The target is a spore coat protein from a Thermoanaerobacterales bacterium, or possibly one domain of it.

Its sequence is: MNLNDRDIAYMMLNQHKHEAATLTNFILECSNEQLRMDAQNALEEVFSHQKQIFDIMNQRGWYQIQPADQQQLSKAQQSISTIEQNMMQM

The site is mostly helical. At one end, the target offers a hydrophobic patch formed by I8, A9, M11, M12, I53, I56 and W62, edged by D5 and R60. The middle is more polar, with Q15, H16, E19 and H49, and beyond it lie L23 and F26.

We start from this 89-residue minibinder: MESLAELMKRRAEELEEVVEEGGDADEIEEVVEEALDELEESGLASADVYIFFSLFFDFYVRLARYSEDSEILKERLKSSIKYFKENFS

Computed backbone of the complex, before any changes:
């Protein structure tokens, strides 16, 4: 099996998404308060790690966004920029 | 020469064995540290790839510590390792 860095990034991103979904289900079914809290702390770590992986992928240009999705992202960025600019004028 | 995928699968199998045999969190941490040391020394992983695996293996150590008094969390850990291994099949 020949895996490049991008393939591994997607693999590990998927792994973290899987862990988050599974921990969420576990937490929602957990009646033991301390165990529930420990699982919630673990879930928060999964979120932090997934964001780190996601941010690295973006820095390296490994996250492939479909052309339509890229346009939607650009629109969202423009909307945020407009809101910030309006706030500064107040 | 062992590929990155073969190395990570072999180390995941060793981790799975320690967990299945009832290894405590200290034993699991030792296996994780040895795996990450080998990955680093192998030269098979870029700095980015090393970070990806180290974050996930650090999570396993943390989950093992949370699971010391919970068989349900221990089963969660076993499932996670099995799922991780399937990436390298």

It meets the target mainly through helices 3 and 4. Nothing here has been made or measured; all structures and binding effects are computed. Each variant is built on, and compared with, the best design so far, the incumbent. Edits always refer to binder residues.

We begin with D48L, in helix 3, and predicted affinity falls. The aspartate forms a salt bridge with target R60 while resting against I56 and W62. Leucine keeps the packing but cannot pair with arginine, which probably accounts for the loss.

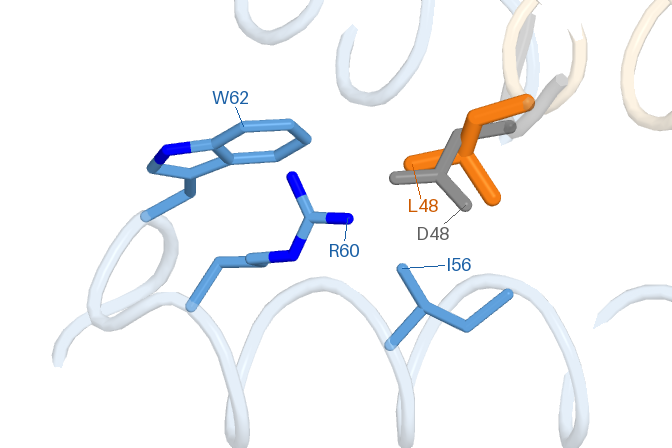
D48L beside target I56, R60 and W62, with the old side chain in gray, the new one in orange and target residues in blue. In every panel, a dashed line is a polar contact in that particular model; only those that persist from model to model count as bonds in the text.

With F53W, also in helix 3, predicted affinity decreases. Phenylalanine lies against target I8 and M12, whereas tryptophan holds only M12, and binder F56 loses touch with target H16 and E19. The larger ring seems to fit less well.

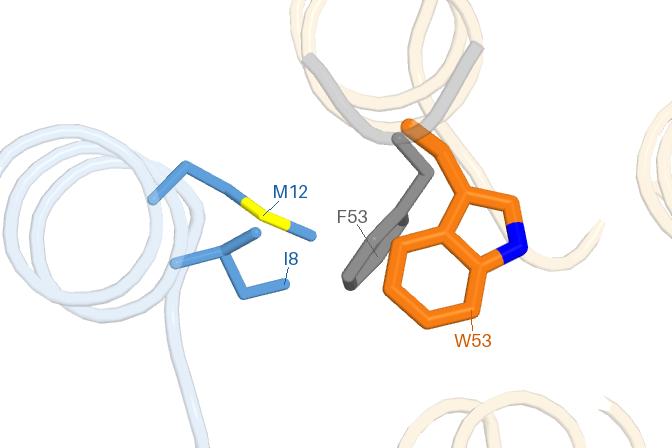
F53W with target I8 and M12.

Next comes F52Y+F53I+N87A, for which predicted affinity falls sharply. Tyrosine keeps most of the old ring's contacts in the hydrophobic patch but loses target W62. Isoleucine only grazes target I8 and M12. Alanine, in helix 4, gives up a hydrogen bond to target Q15 and most of the contact with M11. Any of these could contribute.

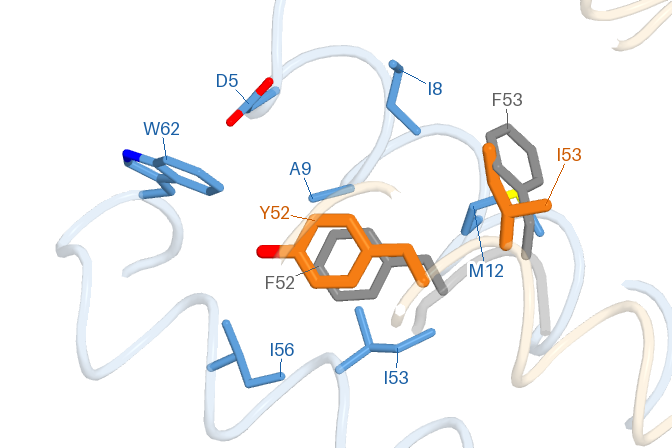
F52Y+F53I among target I8, A9, M12, I53, I56 and W62.

The variant Y66N+I72D+F84E is computed to be unfavorable. In helix 3, asparagine retains target D38 but lets go of N41 and A42. In helix 4, aspartate sets a charge against target F26, and glutamate keeps Q15 but loses M12. Trading hydrophobic surface for polar groups is a plausible cost, though we cannot apportion it.

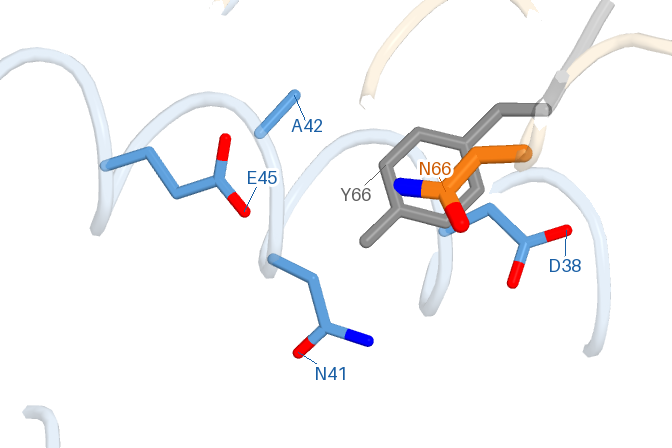
Y66N near target D38, N41, A42 and E45.

For S80I, in helix 4, predicted affinity rises. Serine's hydrogen bond to target E19 disappears. Isoleucine instead nestles against target T22, and hydrogen bonds involving the backbone now link binder positions 80 and 84 to target Q15. Closer packing apparently outweighs the lost polar contact, and S80I enters the incumbent.

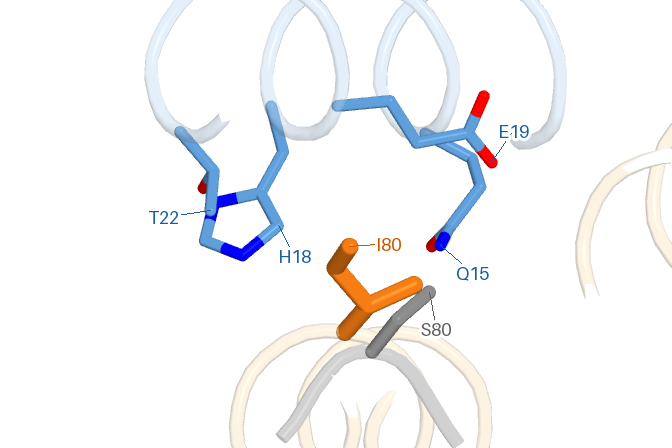
S80I with target Q15, H18, E19 and T22.

Back in helix 3, L55F increases predicted affinity. Leucine touches target H49 and Q52; phenylalanine keeps both and also reaches I53. The ring probably covers more of the hydrophobic patch's edge. We carry L55F forward alongside S80I.

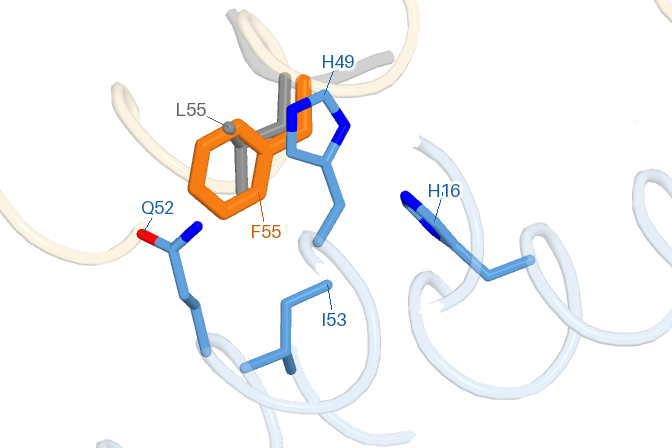
L55F with target H16, H49, Q52 and I53.

In helix 1, A5R is computed to be unfavorable. Alanine touches target M1, while arginine leans on L3. Elsewhere, binder F52 loses target M12, binder L63 loses target L23, and binder F56 gains target H16 and E19. These scattered shifts offer no clear explanation.

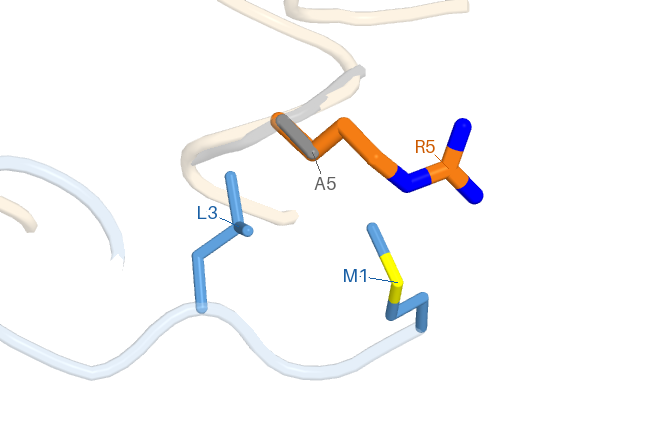
A5R near target M1 and L3.

Y83H, in helix 4, leaves predicted affinity essentially unchanged. Histidine sits against target Q15 and H18, as tyrosine does, and adds a hydrogen bond to Q15. Either ring seems adequate on this polar surface, and the incumbent keeps its tyrosine.

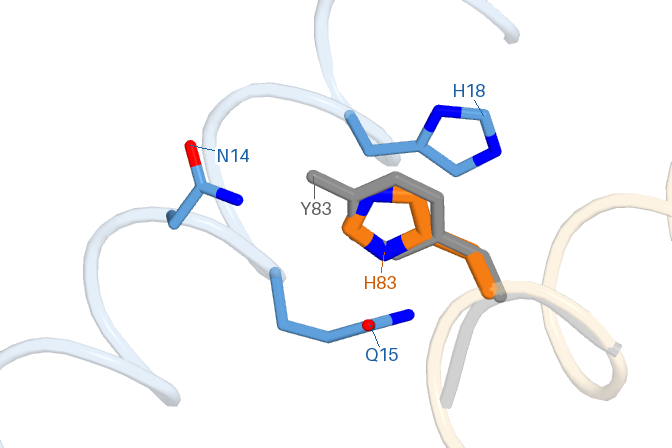
Y83H with target N14, Q15 and H18.

When we make F52L, predicted affinity falls steeply. This helix 3 phenylalanine spans target A9, M12, I53, I56 and W62. Leucine keeps A9 and I53 and picks up I8, but loses the rest. Being hydrophobic appears insufficient here without the breadth of the ring.

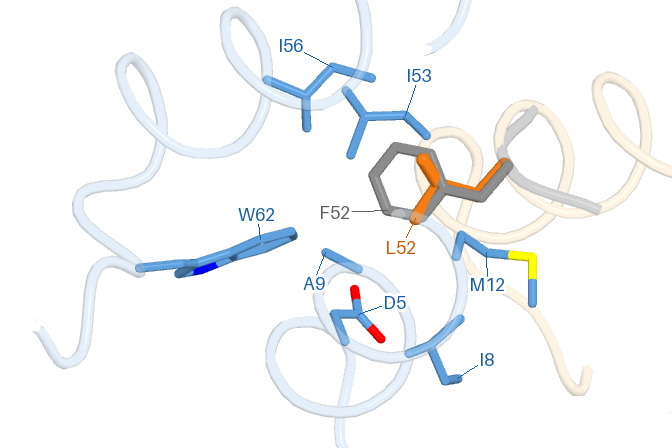
F52L among target I8, A9, M12, I53, I56 and W62.

F84L, in helix 4, brings a large decrease in predicted affinity. Phenylalanine presses against target M12 and Q15, with a backbone hydrogen bond to Q15. Leucine merely brushes M12, and a salt bridge between binder R76 and target E29 also disappears. The shorter, branched side chain probably cannot span the gap.

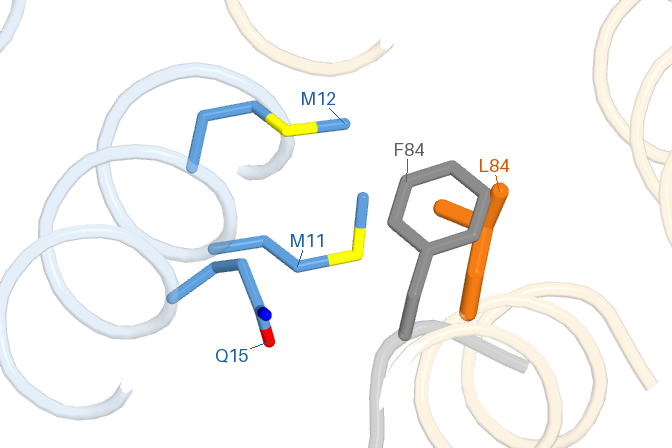
F84L with target M11, M12 and Q15.

S46A, in the loop before helix 3, is computed to be strongly unfavorable. Serine makes a hydrogen bond to target D5, which alanine's side chain cannot do. That bond may help position the helix, but the variant has no reliably modelled binding arrangement, so the explanation is tentative.

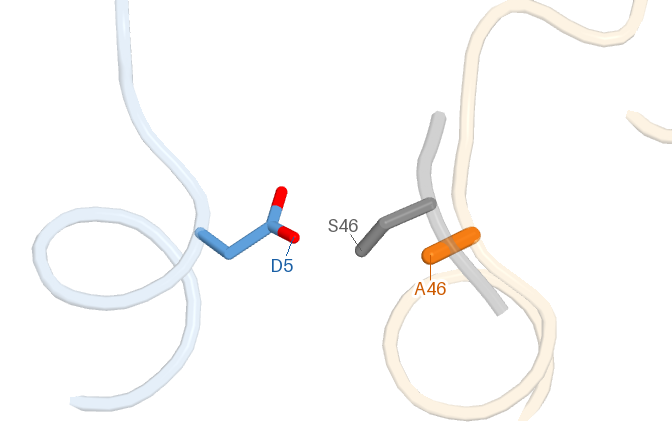
S46A with target D5.

Predicted affinity falls a long way with F59Y, in helix 3. Both rings lie against target E19, L23, A42 and V46, so the contacts do not explain the result. Perhaps the added hydroxyl is buried without a partner.

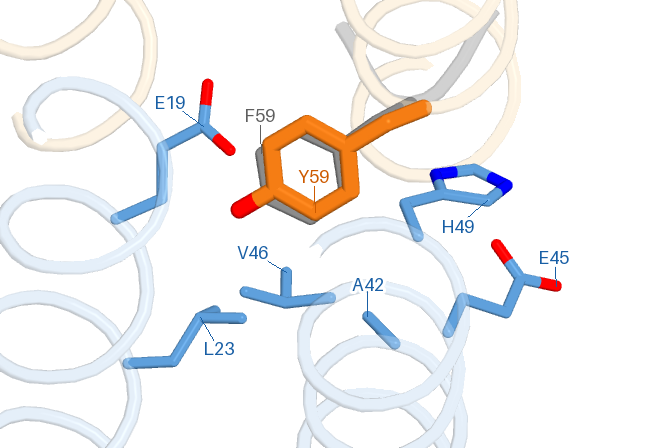
F59Y among target E19, L23, A42, V46 and H49.

With F84M, predicted affinity decreases, though less than with leucine. Methionine preserves the packing against target M12 and Q15 and the backbone hydrogen bond. Its length may let it reach where leucine cannot. The contacts do not show why it trails phenylalanine, although a flat, rigid ring may fill the space better.

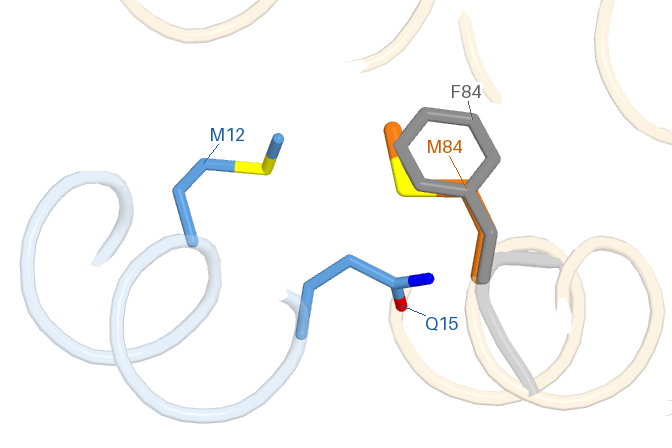
F84M with target M12 and Q15.

The combination F59K+R76T+Y83H lowers predicted affinity. Lysine gives up target L23 and A42, but forms a salt bridge with E19 and hydrogen bonds to H16 and H49. In helix 4, threonine keeps target T22 while losing arginine's hydrogen bond to N25 and salt bridge with E29. Histidine again bonds to target Q15. Since Y83H alone makes little difference, suspicion rests on the other edits, which we cannot separate.

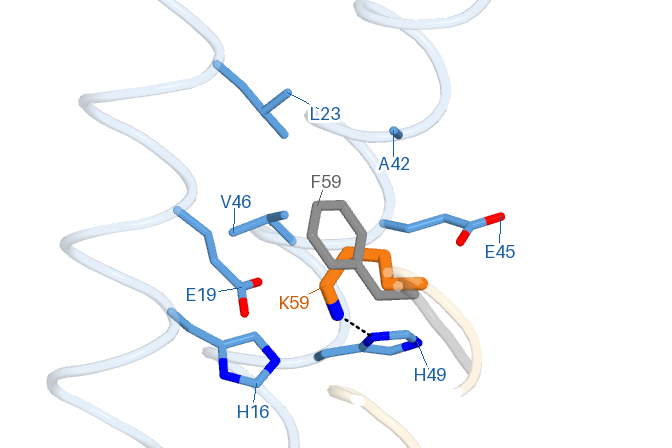
F59K among target H16, E19, L23, V46 and H49.

F53P+F55G+I80F is computed to be very unfavorable. Proline no longer holds target I8 and M12, and glycine retains only a faint touch on H49. Both residues also tend to destabilize helices, and both fall in helix 3. Phenylalanine at binder position 80 spreads its contacts to target H18, E19 and L23, but its own effect is hidden by the accompanying edits.

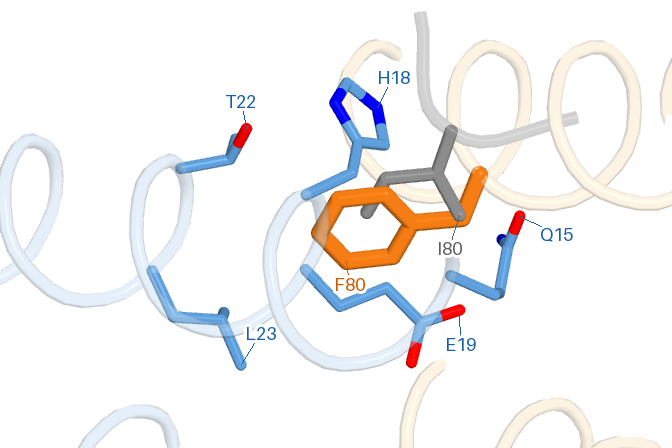
I80F with target Q15, H18, E19, T22 and L23.

For A5R+L15A+F59D, predicted affinity rises. Arginine again moves the contact from target M1 to L3, and binder position 15, also in helix 1, has no lasting contact before or after. Aspartate leaves target L23, A42 and V46 and forms hydrogen bonds to H16 and H49, despite lying near the like charge of E19. Binder F55 and D58 also make new contacts with target H49.

It is tempting to credit those histidine bonds, especially as A5R alone is computed to be unfavorable. Yet lysine reaches the same histidines in a losing variant, and neither F59D nor L15A is tried alone. The gain belongs to the combination, which enters the incumbent whole.

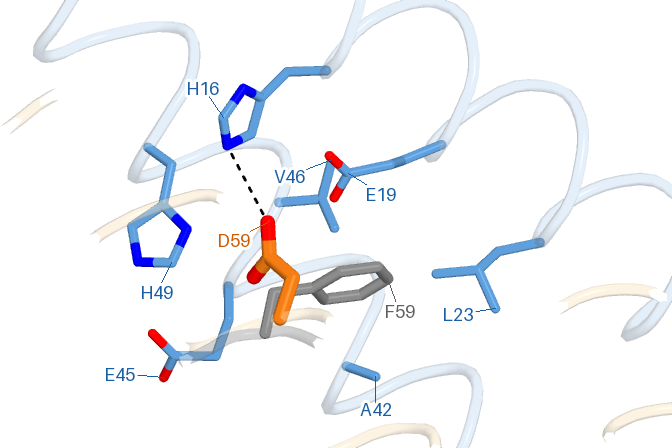
F59D among target H16, E19, L23, A42, V46 and H49.

With S79T, in helix 4, predicted affinity holds about steady. Serine skims target H18, and threonine skims both H18 and T22. Such light contact probably contributes little, and the incumbent stays.

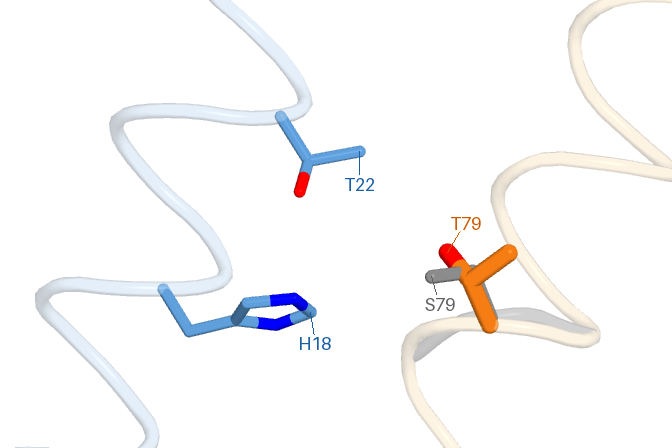
S79T near target H18 and T22.

The best design overall therefore carries A5R+L15A+L55F+F59D+S80I. Its predicted affinity is far above that of the start, and its interface is modelled with confidence.

Here is its sequence: MESLRELMKRRAEEAEEVVEEGGDADEIEEVVEEALDELEESGLASADVYIFFSFFFDDYVRLARYSEDSEILKERLKSIIKYFKENFS

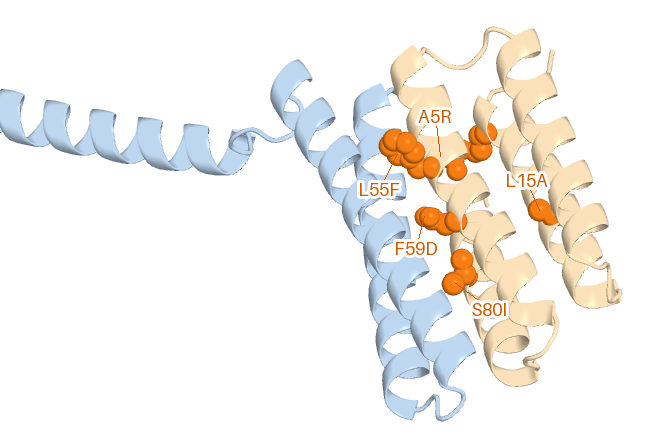
The final complex, with the target in pale blue, the binder in pale orange and side chains that differ from the start as orange spheres.

So what does this target want? The predictions favor a binder that covers its hydrophobic patch with phenylalanines: F52 across target M12, I53, I56 and W62, F53 against target I8 and M12, F55 reaching target I53, and F84 against target M12 and Q15. Leucine at binder position 52 or 84 is especially costly, and extra bulk at 53 is also disfavored.

At the rim of that patch, the predictions favor keeping binder S46 for its hydrogen bond to target D5, and binder D48 for its salt bridge with target R60. Near target T22, they prefer isoleucine to serine at binder position 80, while positions 79 and 83 tolerate the conservative swaps tried.

Binder position 59 depends on context: tyrosine is strongly disfavored, whereas aspartate facing target H16 and H49 is supported only together with A5R+L15A. Finally, the combined variants caution against proline and glycine in helix 3, and against replacing several hydrophobic contacts with polar ones at once.